# Mutating a nanobody against a Nif11 domain-containing protein

The target was a bacterial Nif11 domain-containing protein.

Target sequence: MEREAFERFRQRVLEDTALQKALRDTPDTATFLARAVALGAAQGCHFTAEDVQEALREARRAWRERWI

Starting nanobody, numbered sequentially rather than by an antibody scheme: QVQLVETGGGLVQPGGSLRLSCAASGFSLILAIVGWARQVPGKGLEWVSYIDQLSEAYYQSSVKGRFTISRDNAKSTVYLQMNSLKPEDTAVYYCARDGGSYYGGSYYSGEDYWGQGTQVTVSS

Here is the predicted structure of the unmutated complex.
């Protein structure tokens, strides 16, 4: 459920240069994840840092399976 | 139009260095997996390196210690620094971005985005 909210947020980031800028200027993973969660909540997309990390792990696994 | 453009290829002597760039236009690389593959003449494609959505780097064993992948989010660009180049590294190098999507909490592969490639030639 929360991962569908993350997907909605990800699509908004792709369309919104202000969101892109806010996320690209982070110094580390923890700050990036905290900012993504906060920006998501402001967009009505409620997810946790753990939801983000699990979604990203699935994509990495699939990438490896098709290319490595 | 979404596009990936590779630059930085060329001719170099064995032991030399090159830095490849992969610049995205028309979309962001934020939260993207981006990788480099190469095509040696007469052989299929092989993956060289990739950088994950949180900037963790991964390498094929034959290039580990010689190649370094990095990301510059402000420039929407991924780099491949290639050191200690060998004739075996001669190939067309392609940049690719993960084209997959999430549905119902699960990840599904899609068609990845590819650049047009840049030639790297390592020769005496």
């Amino acid at each position: 459920m929360e991962r569908e909210a993350f997907e909605r947020f990800r699509q908004r980031v792709l369309e919104d240069t202000a969101l892109q800028k806010a996320l690209r200027d982070t110094p580390d993973t923890a700050t990036f994840l905290a900012r993504a969660v906060a920006l998501g909540a402001a967009q009505g997309c409620h997810f946790t840092a753990e939801d983000v990390q699990e979604a990203l792990r699935e994509a990495r696994r699939a990438w490896r399976e098709r290319w490595i | 139009q979404v596009q990936l453009v590779e630059t930085g290829g060329g001719l170099v002597q064995p032991g030399g260095s090159l830095r490849l760039s992969c610049a995205a236009s028309g979309f962001s690389l934020i939260l993207a997996i981006v990788g480099w593959a190469r095509q040696v003449p007469g052989k299929g494609l092989e993956w060289v390196s990739y950088i994950d959505q949180l900037s963790e780097a991964y390498y094929q064993s034959s290039v580990k210690g010689r190649f370094t992948i990095s990301r510059d989010n402000a420039k929407s660009t991924v780099y491949l620094q290639m050191n200690s180049l060998k004739p075996e590294d001669t190939a067309v190098y392609y940049c690719a971005r993960d084209g997959g999507s999430y549905y119902g909490g699960s990840y599904y592969s899609g068609e990845d985005y590819w650049g047009q490639g840049t030639q790297v030639t390592v020769s005496s």

All structures and mutation effects described here came from computational prediction, and none was measured.

1. Y102D ranked worse than the starting design, which stayed as the baseline. In CDR3, Y102 had rested against target E7 and A55 and hydrogen-bonded to the A55 backbone. The mutant could not be placed reliably on the target, so its contacts were unknown. Aspartate plausibly lacked the reach of tyrosine, and it may have put a negative charge near target E7.

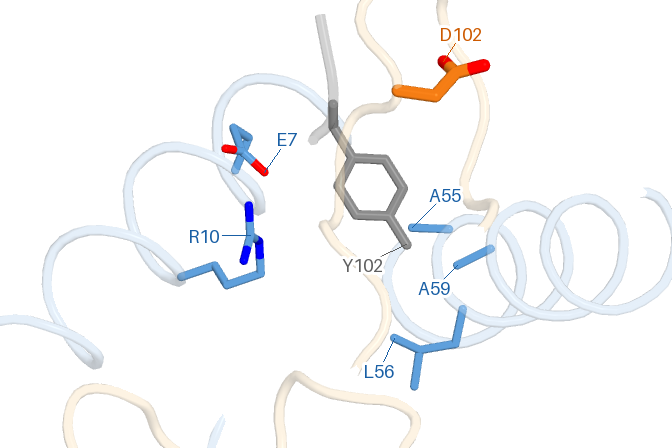
Y102D laid onto the earlier design's pose, with the old side chain gray, the new one orange and target E7, R10, A55, L56 and A59 blue. Throughout, dashed lines are the polar contacts of just the one model drawn; only those that persist from model to model count as bonds in the text.

2. D112A scored about level with the baseline and was not kept. This CDR3 aspartate had made a salt bridge with target R66 and a hydrogen bond to target W67, whereas alanine only grazed both. Binder D98 also lost its salt bridge to R66, while the binder G110 backbone gained a hydrogen bond to that arginine, perhaps compensating.

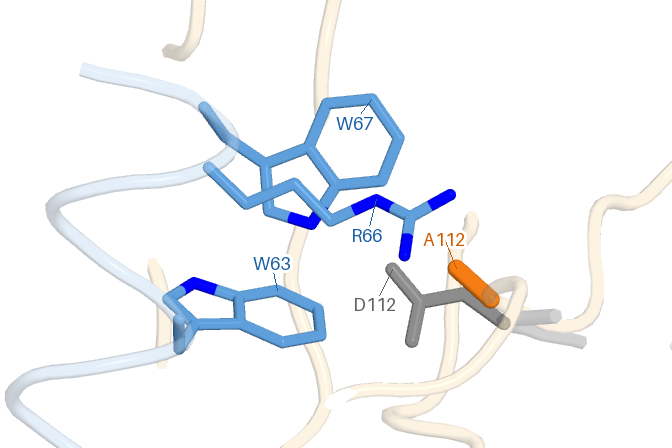
D112A beside target W63, R66 and W67.

3. S28Q left predicted binding essentially unchanged, so serine stayed. Either side chain at this CDR1 position lay against target Q20. Elsewhere, binder Y102 gained contact with target R10 and binder L31 lost contact with target F6. The longer amide found no new partner of its own.

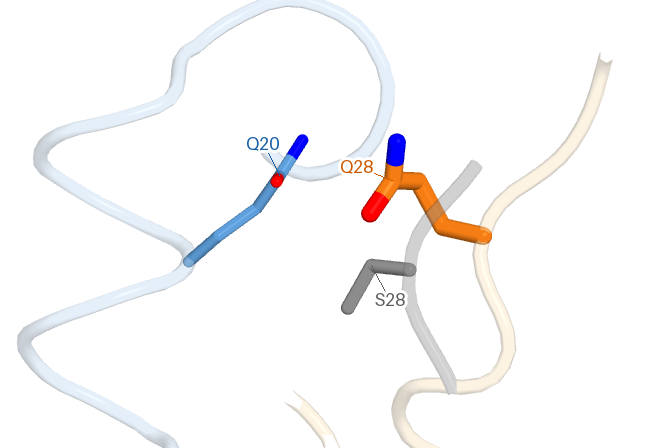
S28Q next to target Q20.

4. S106N made no real difference to the ranking and was set aside. Serine and asparagine at this CDR3 position both merely skimmed target R3 and E58, so exchanging one small polar group for another probably had little to act on.

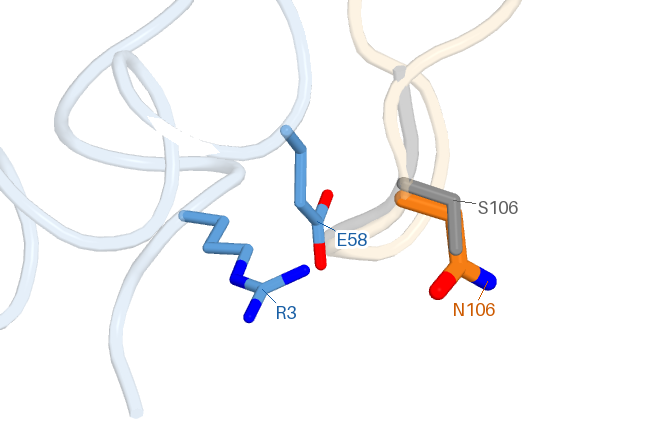
S106N with target R3 and E58.

5. L31F was favored by the calculation and became the baseline. The CDR1 leucine had touched target F6, R10 and F32. Phenylalanine kept those neighbors and also reached target F9, V13 and L23, suggesting that the larger ring filled a mostly hydrophobic pocket more completely. That apparently outweighed losing the salt bridge from binder D98 to target R66 and the hydrogen bond from binder D112 to target W67.

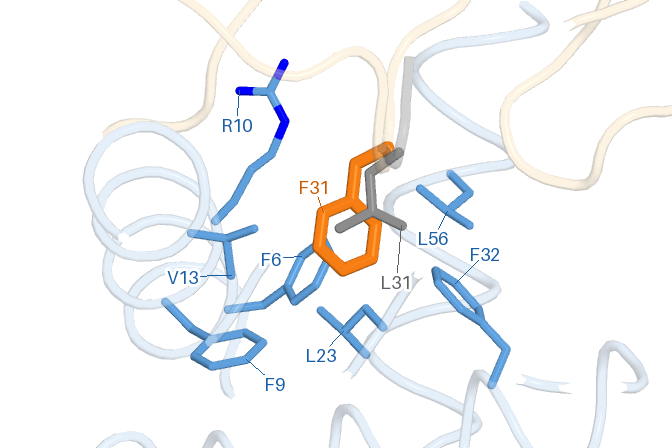
L31F among target F6, F9, R10, V13, L23, F32 and L56.

6. D98N was expected to hurt and was dropped. Both versions of this CDR3 residue sat against target W63, and the salt bridge to target R66 was already absent in the baseline. The visible losses were elsewhere: binder Q53 gave up its hydrogen bonds to target R60 and the L56 backbone, and binder A37 left target W67. Negative charge may still have helped near R66, but the local contacts did not explain the result.

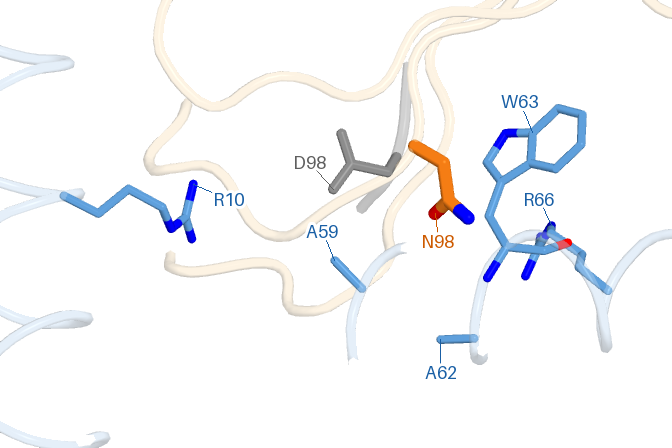
D98N with target R10, A59, A62, W63 and R66.

7. G35R scored below the baseline, so glycine was retained. This CDR1 position had only brushed target W63 and W67, and arginine made fuller contact with both. Binder I30 also picked up target V13, and binder Y58 bonded to target R60. However, binder A37 parted from W67, binder D52 parted from R60, and binder Q53 lost its bond to the target L56 backbone. Making room for arginine seemed to disturb the surrounding fit.

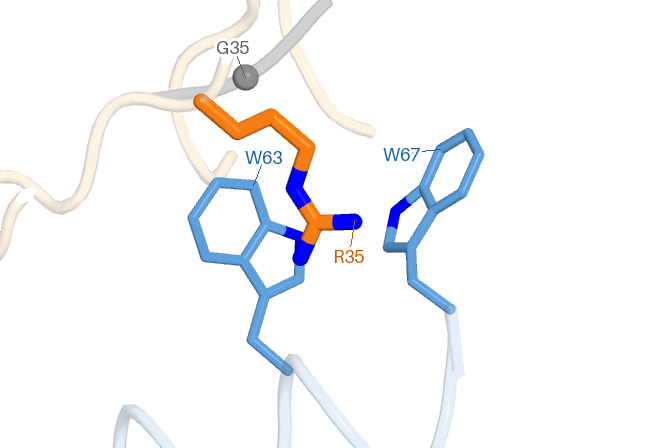
G35R alongside target W63 and W67.

8. F27T ranked far better and was carried forward with L31F. Neither residue at this CDR1 position made more than glancing contact with target L14. The binder G100 backbone gained a hydrogen bond to target R10, while binder D112 lost some contact with target R66. These changes hardly accounted for so large an effect. One possibility was that removing the ring let the loops settle more favorably.

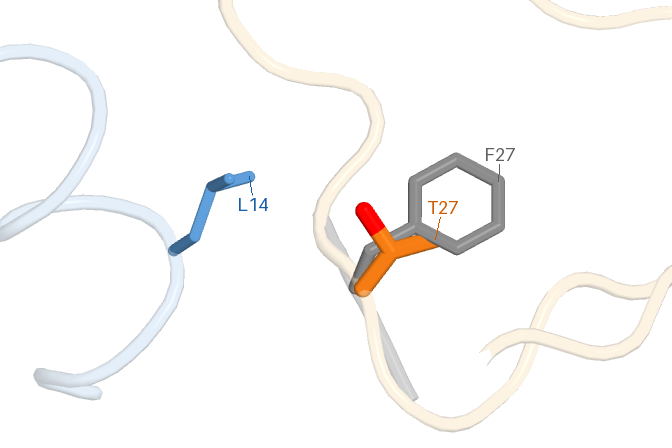
F27T near target L14.

9. G104S improved predicted binding and joined the baseline. The backbone at this CDR3 position hydrogen-bonded to target E4 both before and after, so the contacts offered no explanation. Serine allows fewer backbone conformations than glycine and may have steadied the loop.

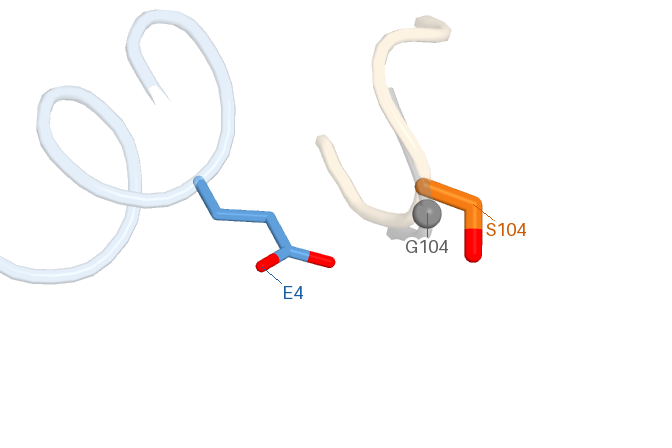
G104S next to target E4.

10. F31L, a return to the original residue, scored far below the baseline and was rejected. Leucine held on to target F6, R10 and F32 but no longer reached target F9 or L23. Binder S104 also lost its backbone bond to target E4, although binder I30 gained target R24. Together with mutant 5, this supported a preference for the larger aromatic side chain in two different backgrounds.

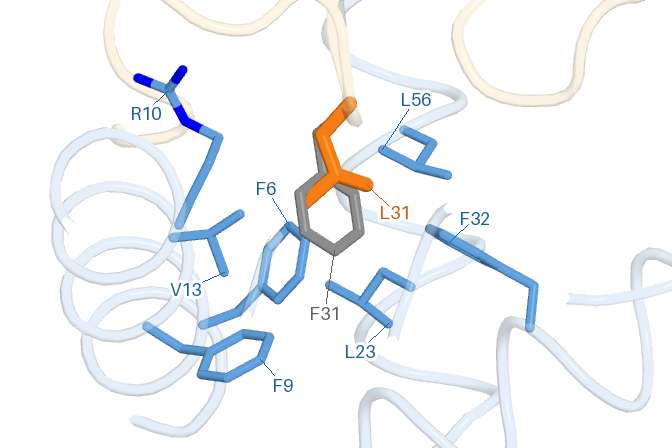
F31L among target F6, F9, R10, V13, L23, F32 and L56.

11. A32Y was expected to help and was adopted. The CDR1 alanine had no consistent partner, whereas tyrosine lay against target R10 and L14 and hydrogen-bonded to target Q11. Nearby, binder S28 reached L14, and binder F31 gained target A36 and a backbone bond to R10. Binder R97 was no longer close to the like-charged R10, though binder S104 lost its bond to target E4. A ring with a polar tip seemed well suited to this mixed surface.

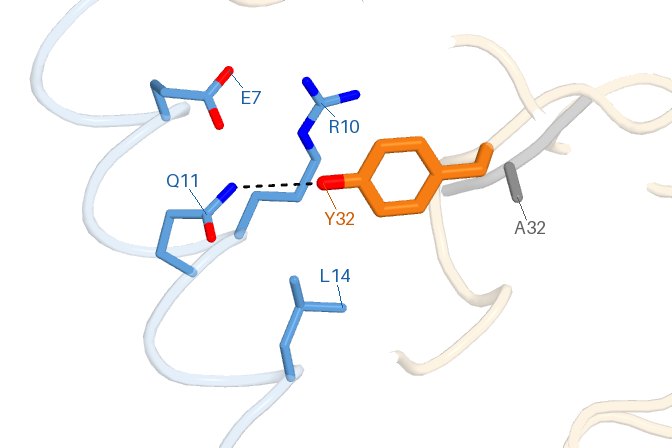
A32Y with target E7, R10, Q11 and L14.

12. Y103H was neither favored nor disfavored, and the baseline stood. The CDR3 tyrosine had leaned on target E7, while histidine made only faint contact with target E4. New hydrogen bonds, from the binder S104 backbone to E4 and from binder S109 to target R66, may have offset both that loss and the separation of binder S28 from target L14.

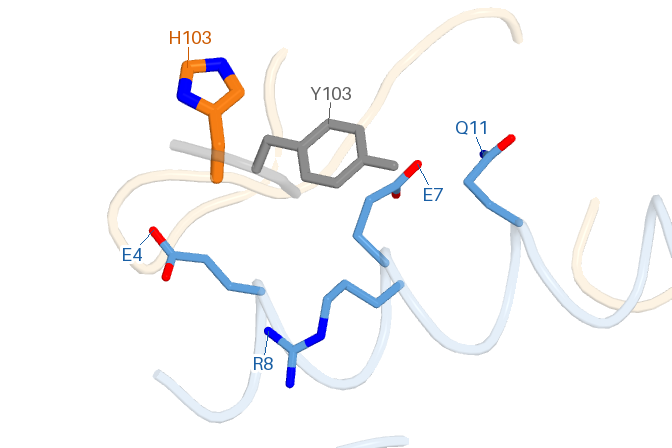
Y103H near target E4, E7, R8 and Q11.

13. G105S sharply reduced predicted binding and was discarded. This CDR3 glycine had been at the fringe of target R3 and E4, and serine made no persistent contact. Binder Y32 lost its bond to target Q11, and binder S28 and W47 lost target L14 and W67, respectively. Gains by binder Y102 at target A59 and binder D112 at W67 evidently did not compensate. The loop may have needed a backbone shape readily available only to glycine.

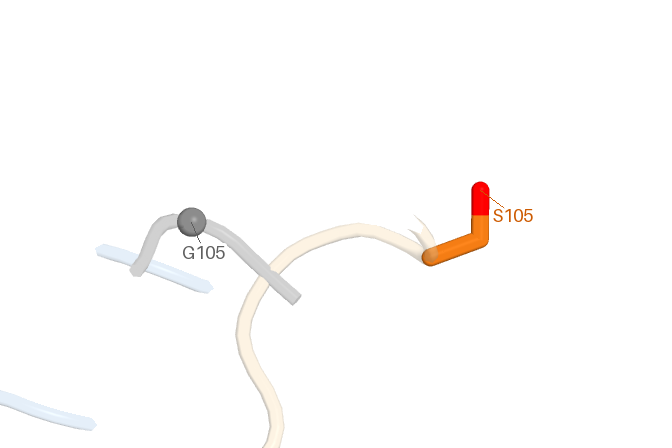
G105S with the old binder laid onto the new pose and no target residue close enough to be drawn.

14. Q53F was disfavored by the calculation, so glutamine remained. In CDR2, Q53 had touched target L56 and hydrogen-bonded to its backbone and to target R60. Phenylalanine contacted L56 and target F6 but could make neither bond. Its neighbors rearranged too, with binder D52 moving from R60 to L56, binder I33 reaching L56 and binder Y50 reaching R60. The added packing apparently could not replace the polar interactions.

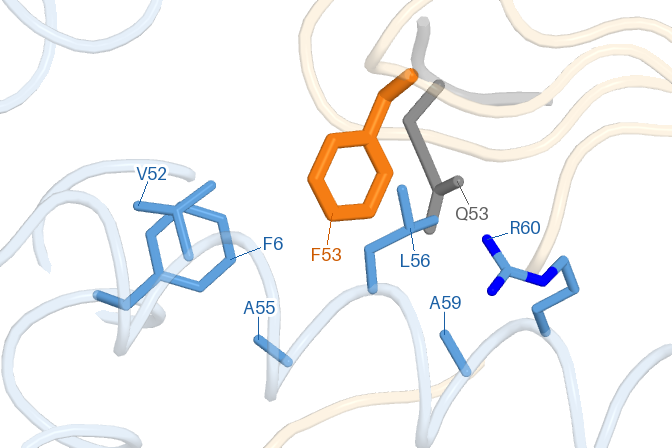
Q53F among target F6, V52, A55, L56, A59 and R60.

15. Y102K ranked far worse and was not kept. In this baseline, the CDR3 tyrosine nestled among target R3, F6, E7, R10 and A55, with hydrogen bonds to the A55 backbone and from its own backbone to E7. Lysine held no stable contact, and the bonds from binder Y32 to target Q11 and binder G100 to target R10 disappeared. Since aspartate had also ranked worse, losing the tyrosine was a likelier cause than the sign of the charge.

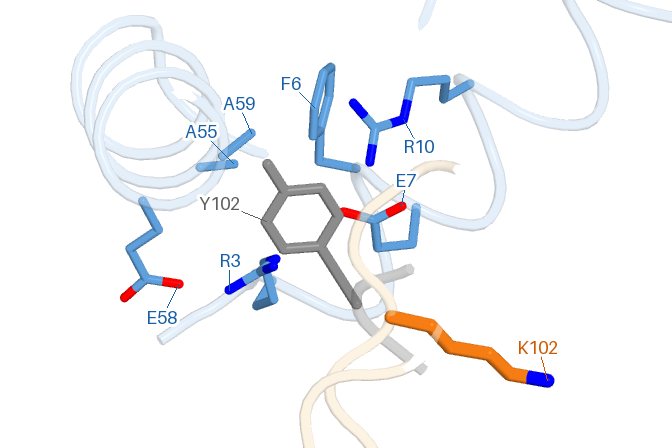
Y102K with target R3, F6, E7, R10, A55, E58 and A59.

16. Y50D was strongly disfavored, leaving the baseline in place. The CDR2 tyrosine had lain against target W63 and R64. Aspartate touched W63, hydrogen-bonded to it and formed a salt bridge with target R60, but the nanobody shifted on the target. Some contacts appeared, such as binder L45 with target W67, while binder W47 lost target I68 and binder Y32 lost its bond to target Q11. The broad ring had probably helped set the binding orientation.

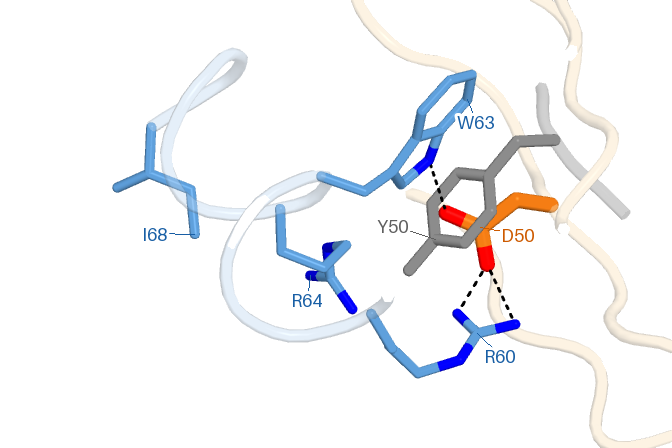
Y50D beside target R60, W63, R64 and I68.

The best design overall was F27T/L31F/A32Y/G104S. It ranked far better than the starting nanobody, and its interface was predicted with confidence.

Final sequence: QVQLVETGGGLVQPGGSLRLSCAASGTSLIFYIVGWARQVPGKGLEWVSYIDQLSEAYYQSSVKGRFTISRDNAKSTVYLQMNSLKPEDTAVYYCARDGGSYYSGSYYSGEDYWGQGTQVTVSS

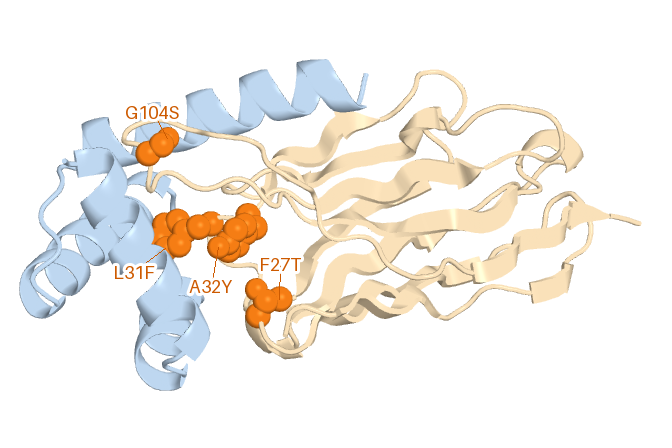
The whole final complex, with the target pale blue, the binder pale orange and the F27T/L31F/A32Y/G104S side chains as orange spheres.

Against this target, the predictions favored well-placed aromatic side chains. Binder position 31 did best with phenylalanine in the pocket lined by target F6, F9, L23 and F32, and binder position 32 with tyrosine across target R10, Q11 and L14. Binder Y102, between target E7 and A55, and binder Y50, against target W63 and R64, both outranked their charged replacements. Binder I30, I33, W47, L54 and Y107 also contributed to the modelled interface, but were never varied.

Around those rings, the predictions preferred a hydrogen-bonding glutamine at binder position 53 and an aspartate at 98, which paired with target R66 in the final model. They also favored threonine at binder position 27, serine at 104 and glycine at 35 and 105, possibly for reasons of loop shape and space. Binder positions 28, 103, 106 and 112 each tolerated the one replacement tried.

The changes to avoid, by these calculations, were putting a charge in place of binder Y50 or Y102, shrinking F31, removing the polar group of Q53, neutralizing D98, crowding position 35 and adding a side chain at 105. A new contact or salt bridge was not enough to improve the ranking when the surrounding fit suffered.